# Minibinder edits against a TPR-containing predicted methyltransferase

The target was a predicted methyltransferase from Eubacteriales that contains a TPR repeat, or possibly one domain of it.

Target sequence: MLDMYLVEKEYKRNIKEAISNLKKNNFEVALDYIHKAMFRNDSSGEVHNLLGIYYEKKGDLNMAGKHYRAAWDLEPTFKAPMNNLQRITSYNYTRTEKYIEYGENFCRELINLDTRKLCINLQLK

Starting binder sequence: SEEAQLDSVAKTTLSVLAMFDELSEDLIKEAVEQIVEIELPGLSEGEKKRMRERALKMVTEILAMA

Predicted complex (target, then binder):
Amino acid sequence: MLDMYLVEKEYKRNIKEAISNLKKNNFEVALDYIHKAMFRNDSSGEVHNLLGIYYEKKGDLNMAGKHYRAAWDLEPTFKAPMNNLQRITSYNYTRTEKYIEYGENFCRELINLDTRKLCINLQLK
Amino acid sequence: SEEAQLDSVAKTTLSVLAMFDELSEDLIKEAVEQIVEIELPGLSEGEKKRMRERALKMVTEILAMA
Repeated sequence: MLDMYLVEKEYKRNIKEAISNLKKNNFEVALDYIHKAMFRNDSSGEVHNLLGIYYEKKGDLNMAGKHYRAAWDLEPTFKAPMNNLQRITSYNYTRTEKYIEYGENFCRELINLDTRKLCINLQLK
Repeated sequence: SEEAQLDSVAKTTLSVLAMFDELSEDLIKEAVEQIVEIELPGLSEGEKKRMRERALKMVTEILAMA
């Protein structure tokens, strides 16, 4: 029980640190945290969204789009990657930090839909 | 059994709480209360109260070790 909790906390910490470093354009450090999170869950929508942001910020929109699409395919309830994909494929696209959706505080469906809804509701309080 | 129910409530509560950076006493209590309702809706109010108390103690002790 403690082990399961610590593994999930480590994953969330690595996601948070990856986001922080992407915002600061510390790409090498950000990628390190992304890979640490990937070690725990190589099919994570959150990880692929962050890889998409990594490539977008480095100017590789083709790879960014591939990762955003992968994130959406893996986690259809996670909206950030679809919003990012739509943004980078828009005819009026500008590479502007404020429009990047990092997907902060996403409640993953670890057990079932009811517990995910509870996580979402607890965040609003 | 009651012990299996307690283990399930505690595990589920911890899985939800792992999503949060900061945990307040009120957040932990609310999570336990709602997980008891989700997992064990058929218990009496007395049984739910006992389960909430036991689960809160177990969750709090595990979080103190984290």

All structures and changes in binding were computed, not measured.

## The target's N-terminus

The first candidate combined p.Lys11Trp in binder helix 1 with p.Gln34Leu in helix 2. Lys11 had touched target Met1 and Met4, and Gln34 target Leu118. Against the running best, still the starting design, the pair was predicted to leave a far poorer binder. Trp11 kept the same partners and Leu34 added target Leu122, so the contacts did not explain the decline.

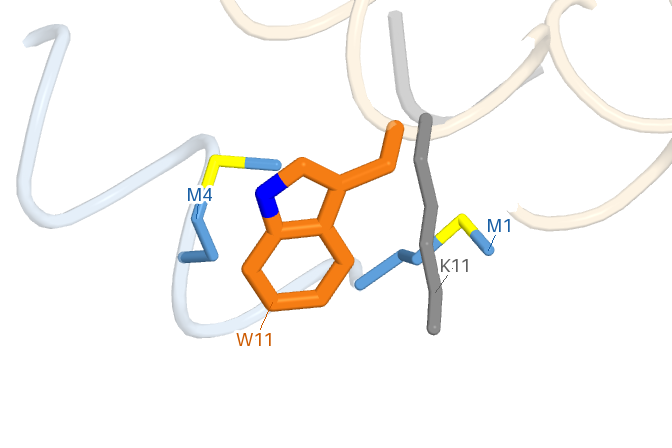
Binder edit p.Lys11Trp beside target Met1 and Met4, with the old side chain gray, the new one orange and target residues blue. Each close-up shows one of several predicted models, with close polar atoms joined by dashes; the text follows the consensus of the predictions, so the two can differ.

Next came p.Ile62Thr in helix 3, where isoleucine lay against target Met1 and Leu2. Predicted affinity stayed about level, and the edit was not kept. Threonine reached both residues, perhaps because it shares isoleucine's branched shape.

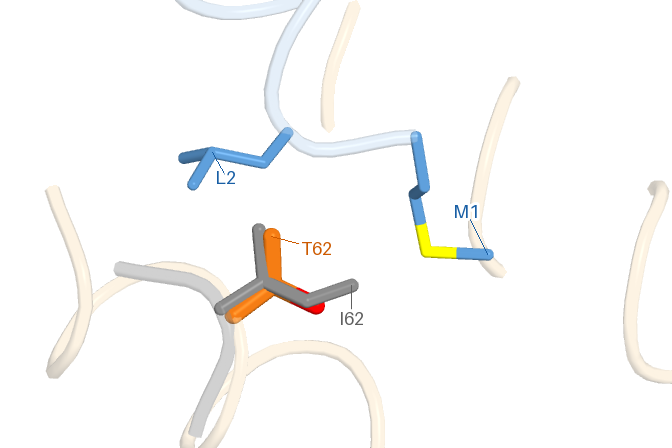
Binder edit p.Ile62Thr with target Met1 and Leu2.

The edit p.Ala10Gly removed a helix 1 methyl group resting on target Met1. This variant was modelled to bind much as before and was set aside. Glycine only grazed Met1, suggesting that the methyl contributed little.

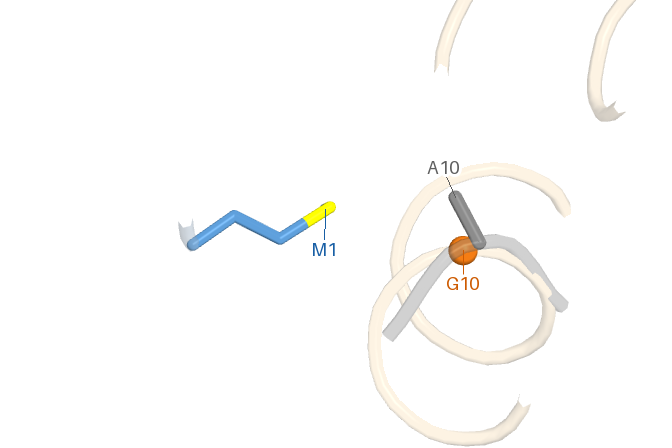
Binder edit p.Ala10Gly with target Met1.

The following candidate paired p.Leu17Thr with p.Ile62Trp. Helix 1's Leu17 had just brushed target Tyr5, while Ile62 met target Met1 and Leu2. One would expect this variant to bind far more weakly than the running best. No reliable binding arrangement emerged. Threonine might have destabilized the helix, or tryptophan crowded the target's N-terminus, but the effects were inseparable.

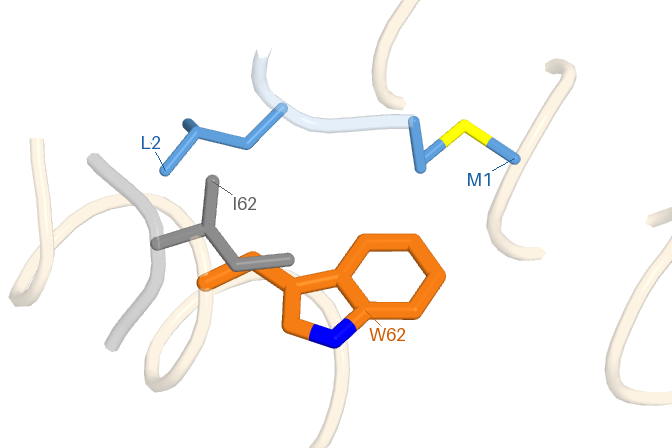
Binder edit p.Ile62Trp with target Met1 and Leu2.

## Target Leu122 and Lys125

In helix 2, p.Glu30Arg accompanied p.Ala31Ser. Glu30 had leaned on target Leu122 and formed a salt bridge with target Lys125; Ala31 skimmed target Leu118 and Leu122. The edits brought a predicted decline in binding. Arg30 retained Leu122 but lost the bridge, and Ser31 remained marginal. Placing a positive charge near lysine was a plausible cause, though it was not tested alone.

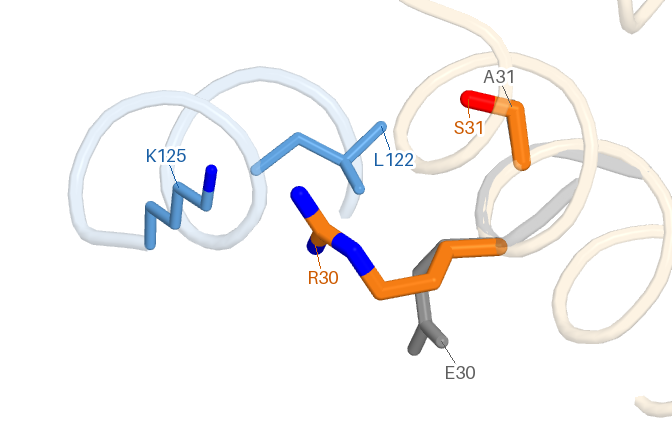
Binder edits p.Glu30Arg and p.Ala31Ser with target Leu122 and Lys125.

Then p.Leu27Trp and p.Glu30Ala changed neighboring helix 2 residues that both touched target Leu122, with Glu30 also pairing with target Lys125. The variant was computed to be a worse binder than the running best. Trp27 reached Leu122 and Lys125, Ala30 made no lasting contact, and helix 1 contacts rearranged. The larger aromatic surface may not have compensated for the missing salt bridge.

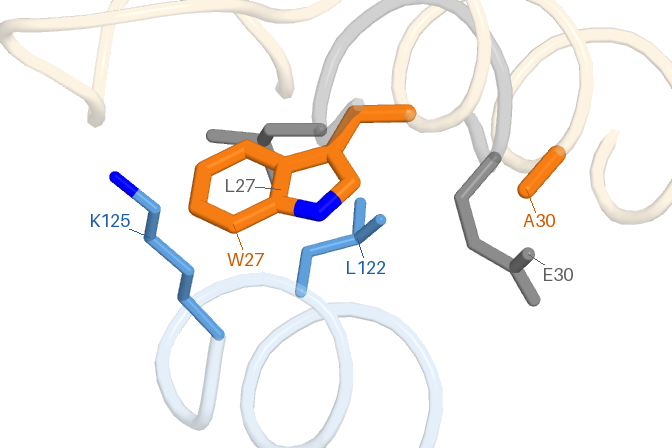
Binder edits p.Leu27Trp and p.Glu30Ala with target Leu122 and Lys125.

## Binder helix 1 and the following loop

The edit p.Met19Ile replaced a helix 1 residue that touched target Lys12, Arg108, Leu110 and Cys119. It was predicted to leave binding essentially unchanged and was not kept. The binder shifted, with Ile19 meeting target Lys12, Cys107 and Leu110 and making a backbone hydrogen bond to target Lys16. Binder Ser15 gained a hydrogen bond to target Glu8, while Val16 and Phe20 left target Cys119. Gains and losses may have cancelled.

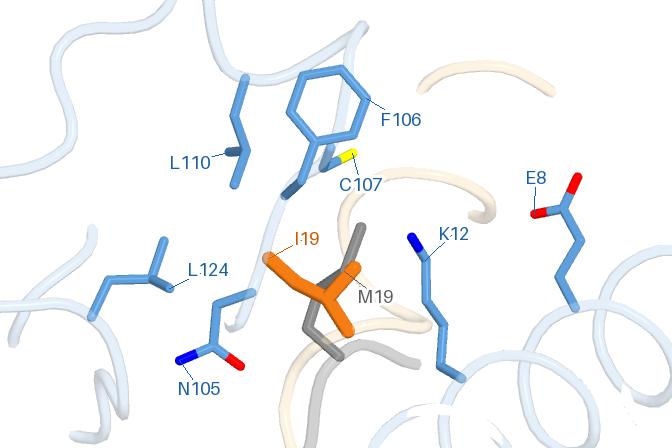
Binder edit p.Met19Ile with target residues including Lys12, Cys107 and Leu110.

The next candidate joined p.Phe20Thr with p.Leu27Tyr. In the loop, Phe20 had covered target Cys119, Leu122 and Gln123 and made a backbone hydrogen bond to target Lys9; Leu27 touched target Leu122. Affinity probably sank below the running best. Thr20 kept only Gln123 and the backbone bond. Tyr27 touched Leu122 and target Lys125 and hydrogen-bonded to Leu122's backbone, but binder Glu30 left Leu122. Reduced hydrophobic coverage was a likely contributor.

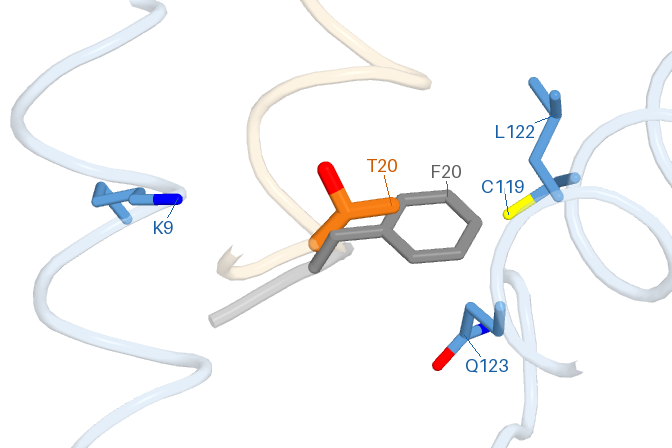
Binder edit p.Phe20Thr with target Lys9, Cys119, Leu122 and Gln123.

Then came p.Ala18Trp with p.Asp21Gln. Ala18 had nestled against target Tyr5, Glu8 and Lys9, and the loop's Asp21 formed a salt bridge with target Lys16. With both edits, the binder was modelled to bind far more loosely. It could not be placed with confidence. Crowding by tryptophan, loss of aspartate's charge, or both could have been responsible.

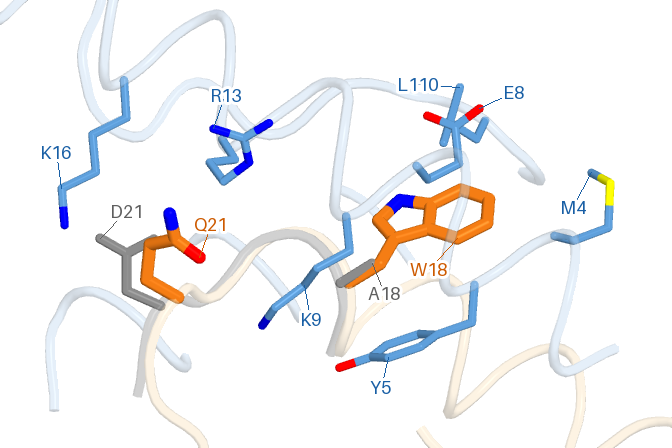
Binder edits p.Ala18Trp and p.Asp21Gln with target residues including Tyr5, Glu8, Lys9 and Lys16.

The edit p.Met19Asn put a short amide where methionine spanned target Lys12, Arg108, Leu110 and Cys119. This variant was expected to bind more tightly and became the running best. Asn19 still touched Lys12 and Cys119, and added a hydrogen bond to Lys12 and a backbone bond to target Lys16. Ile19 had also made that backbone bond, so the amide's fit beside a charged lysine seemed the likelier advantage.

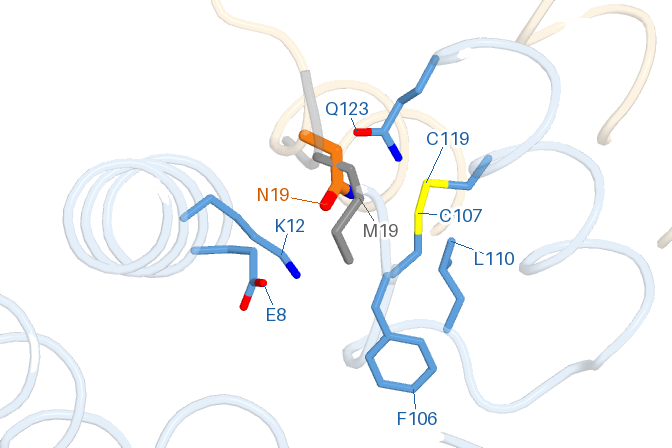
Binder edit p.Met19Asn with target residues including Lys12, Leu110 and Cys119.

On that background, p.Asn19Tyr replaced the asparagine touching target Lys12, Lys16 and Cys119. The result was a large predicted decline in binding. Tyr19 kept Lys12 packing and the Lys16 backbone bond, reached target Cys107 and hydrogen-bonded to the backbone of target Phe106. However, it and binder Val16 left Cys119, and binder Ile38 left target Asp114. The ring may have been too bulky to seat without disturbing other contacts.

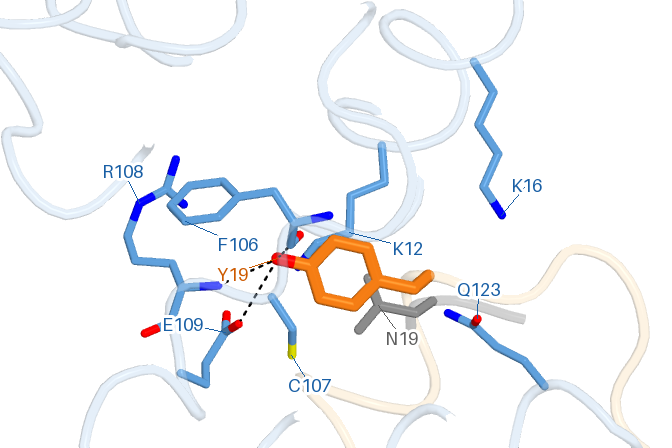
Binder edit p.Asn19Tyr with target residues including Lys12, Lys16, Phe106 and Cys107.

The next candidate combined p.Ser15Leu with p.Ile62Thr. Helix 1's Ser15 had only grazed target Met4, Glu109 and Leu110; Ile62 touched target Met1 and Leu2. The variant was computed to be a better binder and became the running best, carrying both edits alongside Asn19. Leu15 settled against target Met4, Glu8 and Ile111, while Thr62 kept isoleucine's partners. Binder Glu30 regained target Leu122 and Lys125, although Asn19 lost target Lys12 and Lys16. Since p.Ile62Thr alone had been about neutral earlier, leucine filling an underused, partly hydrophobic space probably drove the gain.

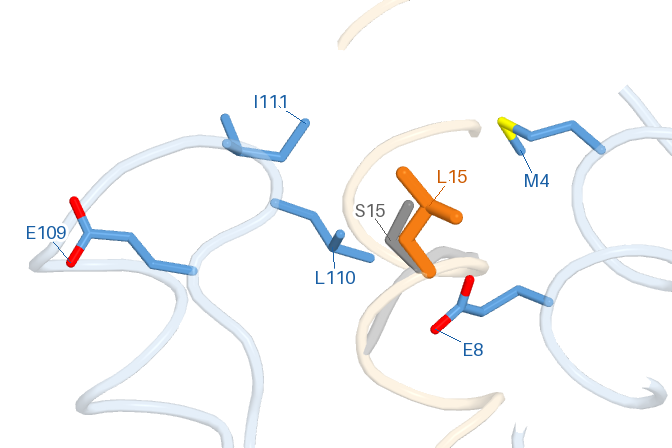
Binder edit p.Ser15Leu with target Met4, Glu8, Glu109, Leu110 and Ile111.

Then p.Asn19Tyr was paired with p.Gln34Met. Asn19 now rested only on target Cys119, and Gln34 on target Leu118. Against the running best, these edits were predicted to leave a much poorer binder. Met34 kept Leu118. Tyr19 touched target Glu8, Lys12, Cys107 and Cys119, with hydrogen bonds to Glu8 and through backbone atoms to target Lys16 and Arg108. These richer contacts did not explain the loss, but tyrosine's earlier result made it the main suspect.

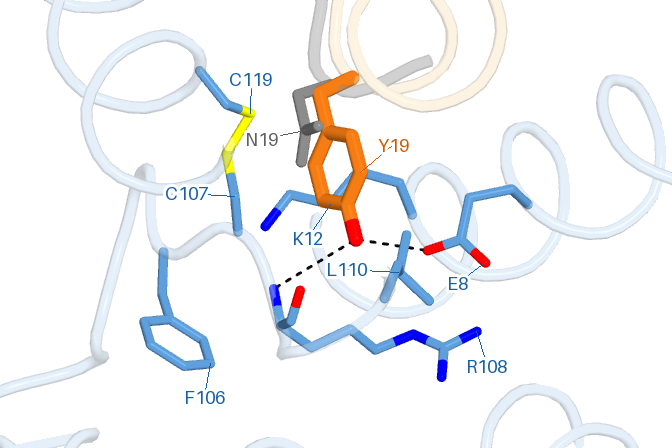
Binder edit p.Asn19Tyr with target residues including Glu8, Lys12, Cys107, Arg108 and Cys119.

The edits p.Leu15Phe and p.Leu23His followed. Leu15 had met target Met4, Glu8 and Ile111, while the loop's Leu23 brushed target Tyr5. Affinity probably fell far below the running best. Phe15 exchanged Ile111 for target Glu109, His23 remained peripheral, and binder Ala18 lost target Lys9. The rigid ring may have fitted less well than leucine, though histidine could also have disturbed the loop.

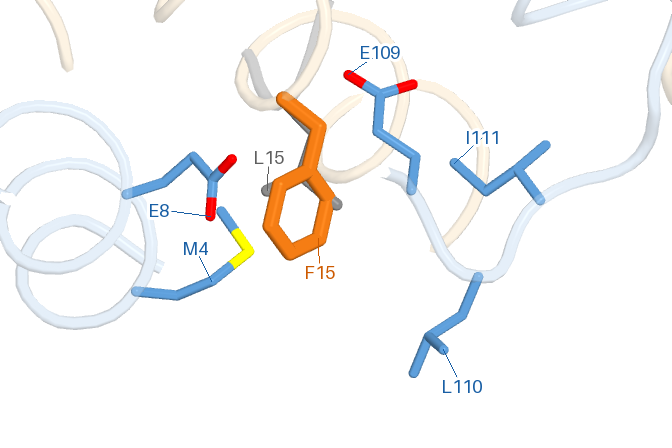
Binder edit p.Leu15Phe with target Met4, Glu8, Glu109, Leu110 and Ile111.

## Binder helices 1 and 2 across the interface

In helix 2, p.Ile38Tyr replaced a residue lying against target Asp114 and Leu118. The variant was modelled to bind far more loosely. Tyr38 instead touched and hydrogen-bonded to target Asn112 and Thr115, while binder Leu15 left target Ile111 and binder Asn19 left target Cys119. The new polar bonds apparently did not repay the lost packing.

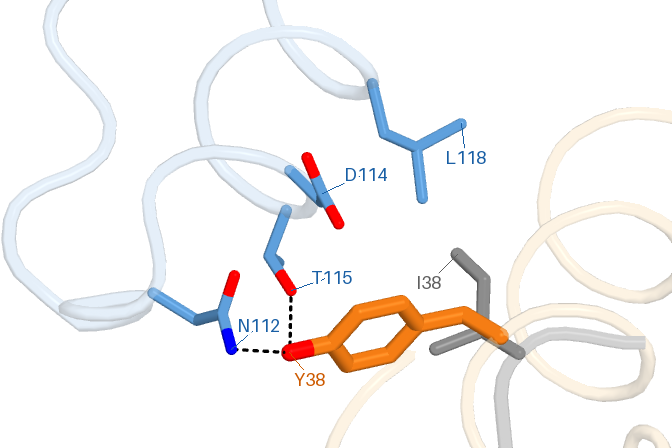
Binder edit p.Ile38Tyr with target Asn112, Asp114, Thr115 and Leu118.

Another candidate combined p.Lys11Leu with p.Leu27Glu. Lys11 had touched target Met1 and Met4, and Leu27 target Leu122. One would expect this variant to bind much more weakly than the running best. Leu11 kept both methionines, but binder Leu15 lost Met4. Glu27 touched Leu122 and took over the salt bridge to target Lys125, while binder Glu30 lost both. The bridge had thus only moved, possibly at the cost of hydrophobic packing, and neither edit could be blamed alone.

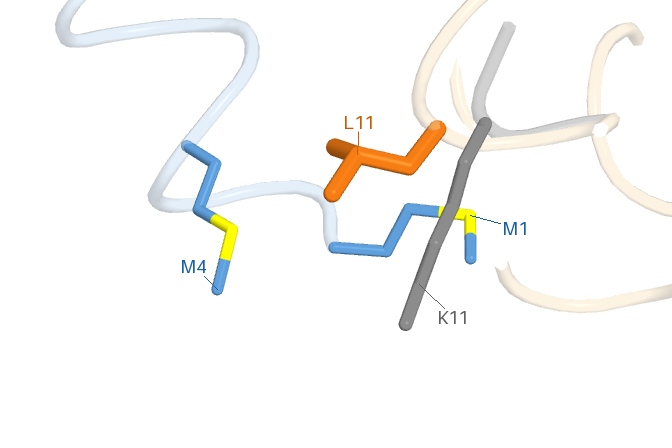
Binder edit p.Lys11Leu with target Met1 and Met4.

The edit p.Ala18Phe enlarged the helix 1 residue facing target Tyr5, Glu8 and Lys9. It brought a steep predicted decline in binding. Phe18 touched Tyr5, Glu8 and target Lys12 and Leu110, with a backbone hydrogen bond to Lys9, while binder Leu15 lost Glu8. Together with the earlier tryptophan candidate, this suggested too little room for an aromatic ring.

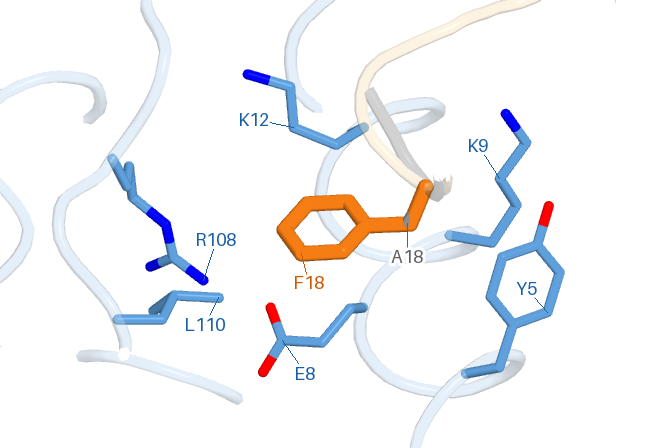
Binder edit p.Ala18Phe with target Tyr5, Glu8, Lys9, Lys12, Arg108 and Leu110.

## The interface as a whole

The overall best carried p.Ser15Leu, p.Met19Asn and p.Ile62Thr. It was predicted to bind far better than the starting design, with a confidently modelled interface.

Final binder sequence: SEEAQLDSVAKTTLLVLANFDELSEDLIKEAVEQIVEIELPGLSEGEKKRMRERALKMVTETLAMA

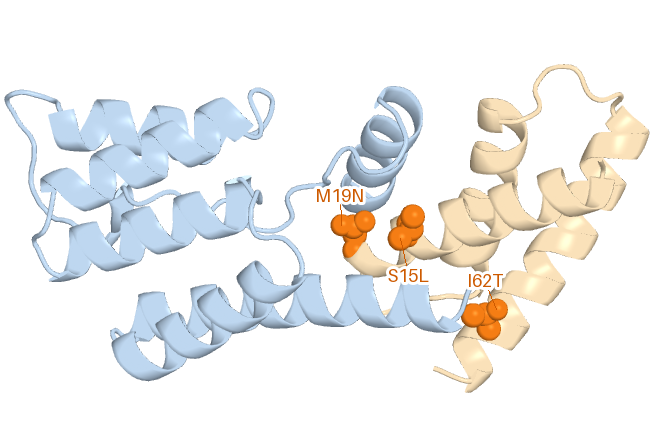
The final complex, with the target pale blue, the binder pale orange and side chains differing from the start as orange spheres.

Along binder helix 1, the predictions favor leucine at 15 against target Met4, Glu8 and Ile111, a small alanine at 18 against target Tyr5, Glu8 and Lys9, and a compact, polar asparagine at 19 by target Cys119. Near target Met1, glycine at binder position 10 and threonine at 62 were tolerated.

Toward the target's C-terminus, the predictions favor an aliphatic binder Ile38 against target Leu118. They also support keeping binder Phe20 and Leu27 on target Leu122, Lys11 beside target Met1 and Met4, and the acidic Asp21 and Glu30 opposite target Lys16 and Lys125, although those positions were changed only in paired edits.

The clearest thing to avoid is added aromatic bulk. Every candidate that introduced tryptophan, tyrosine or phenylalanine had poorer predicted binding, with single edits showing this at binder positions 18, 19 and 38, even when the ring made new contacts.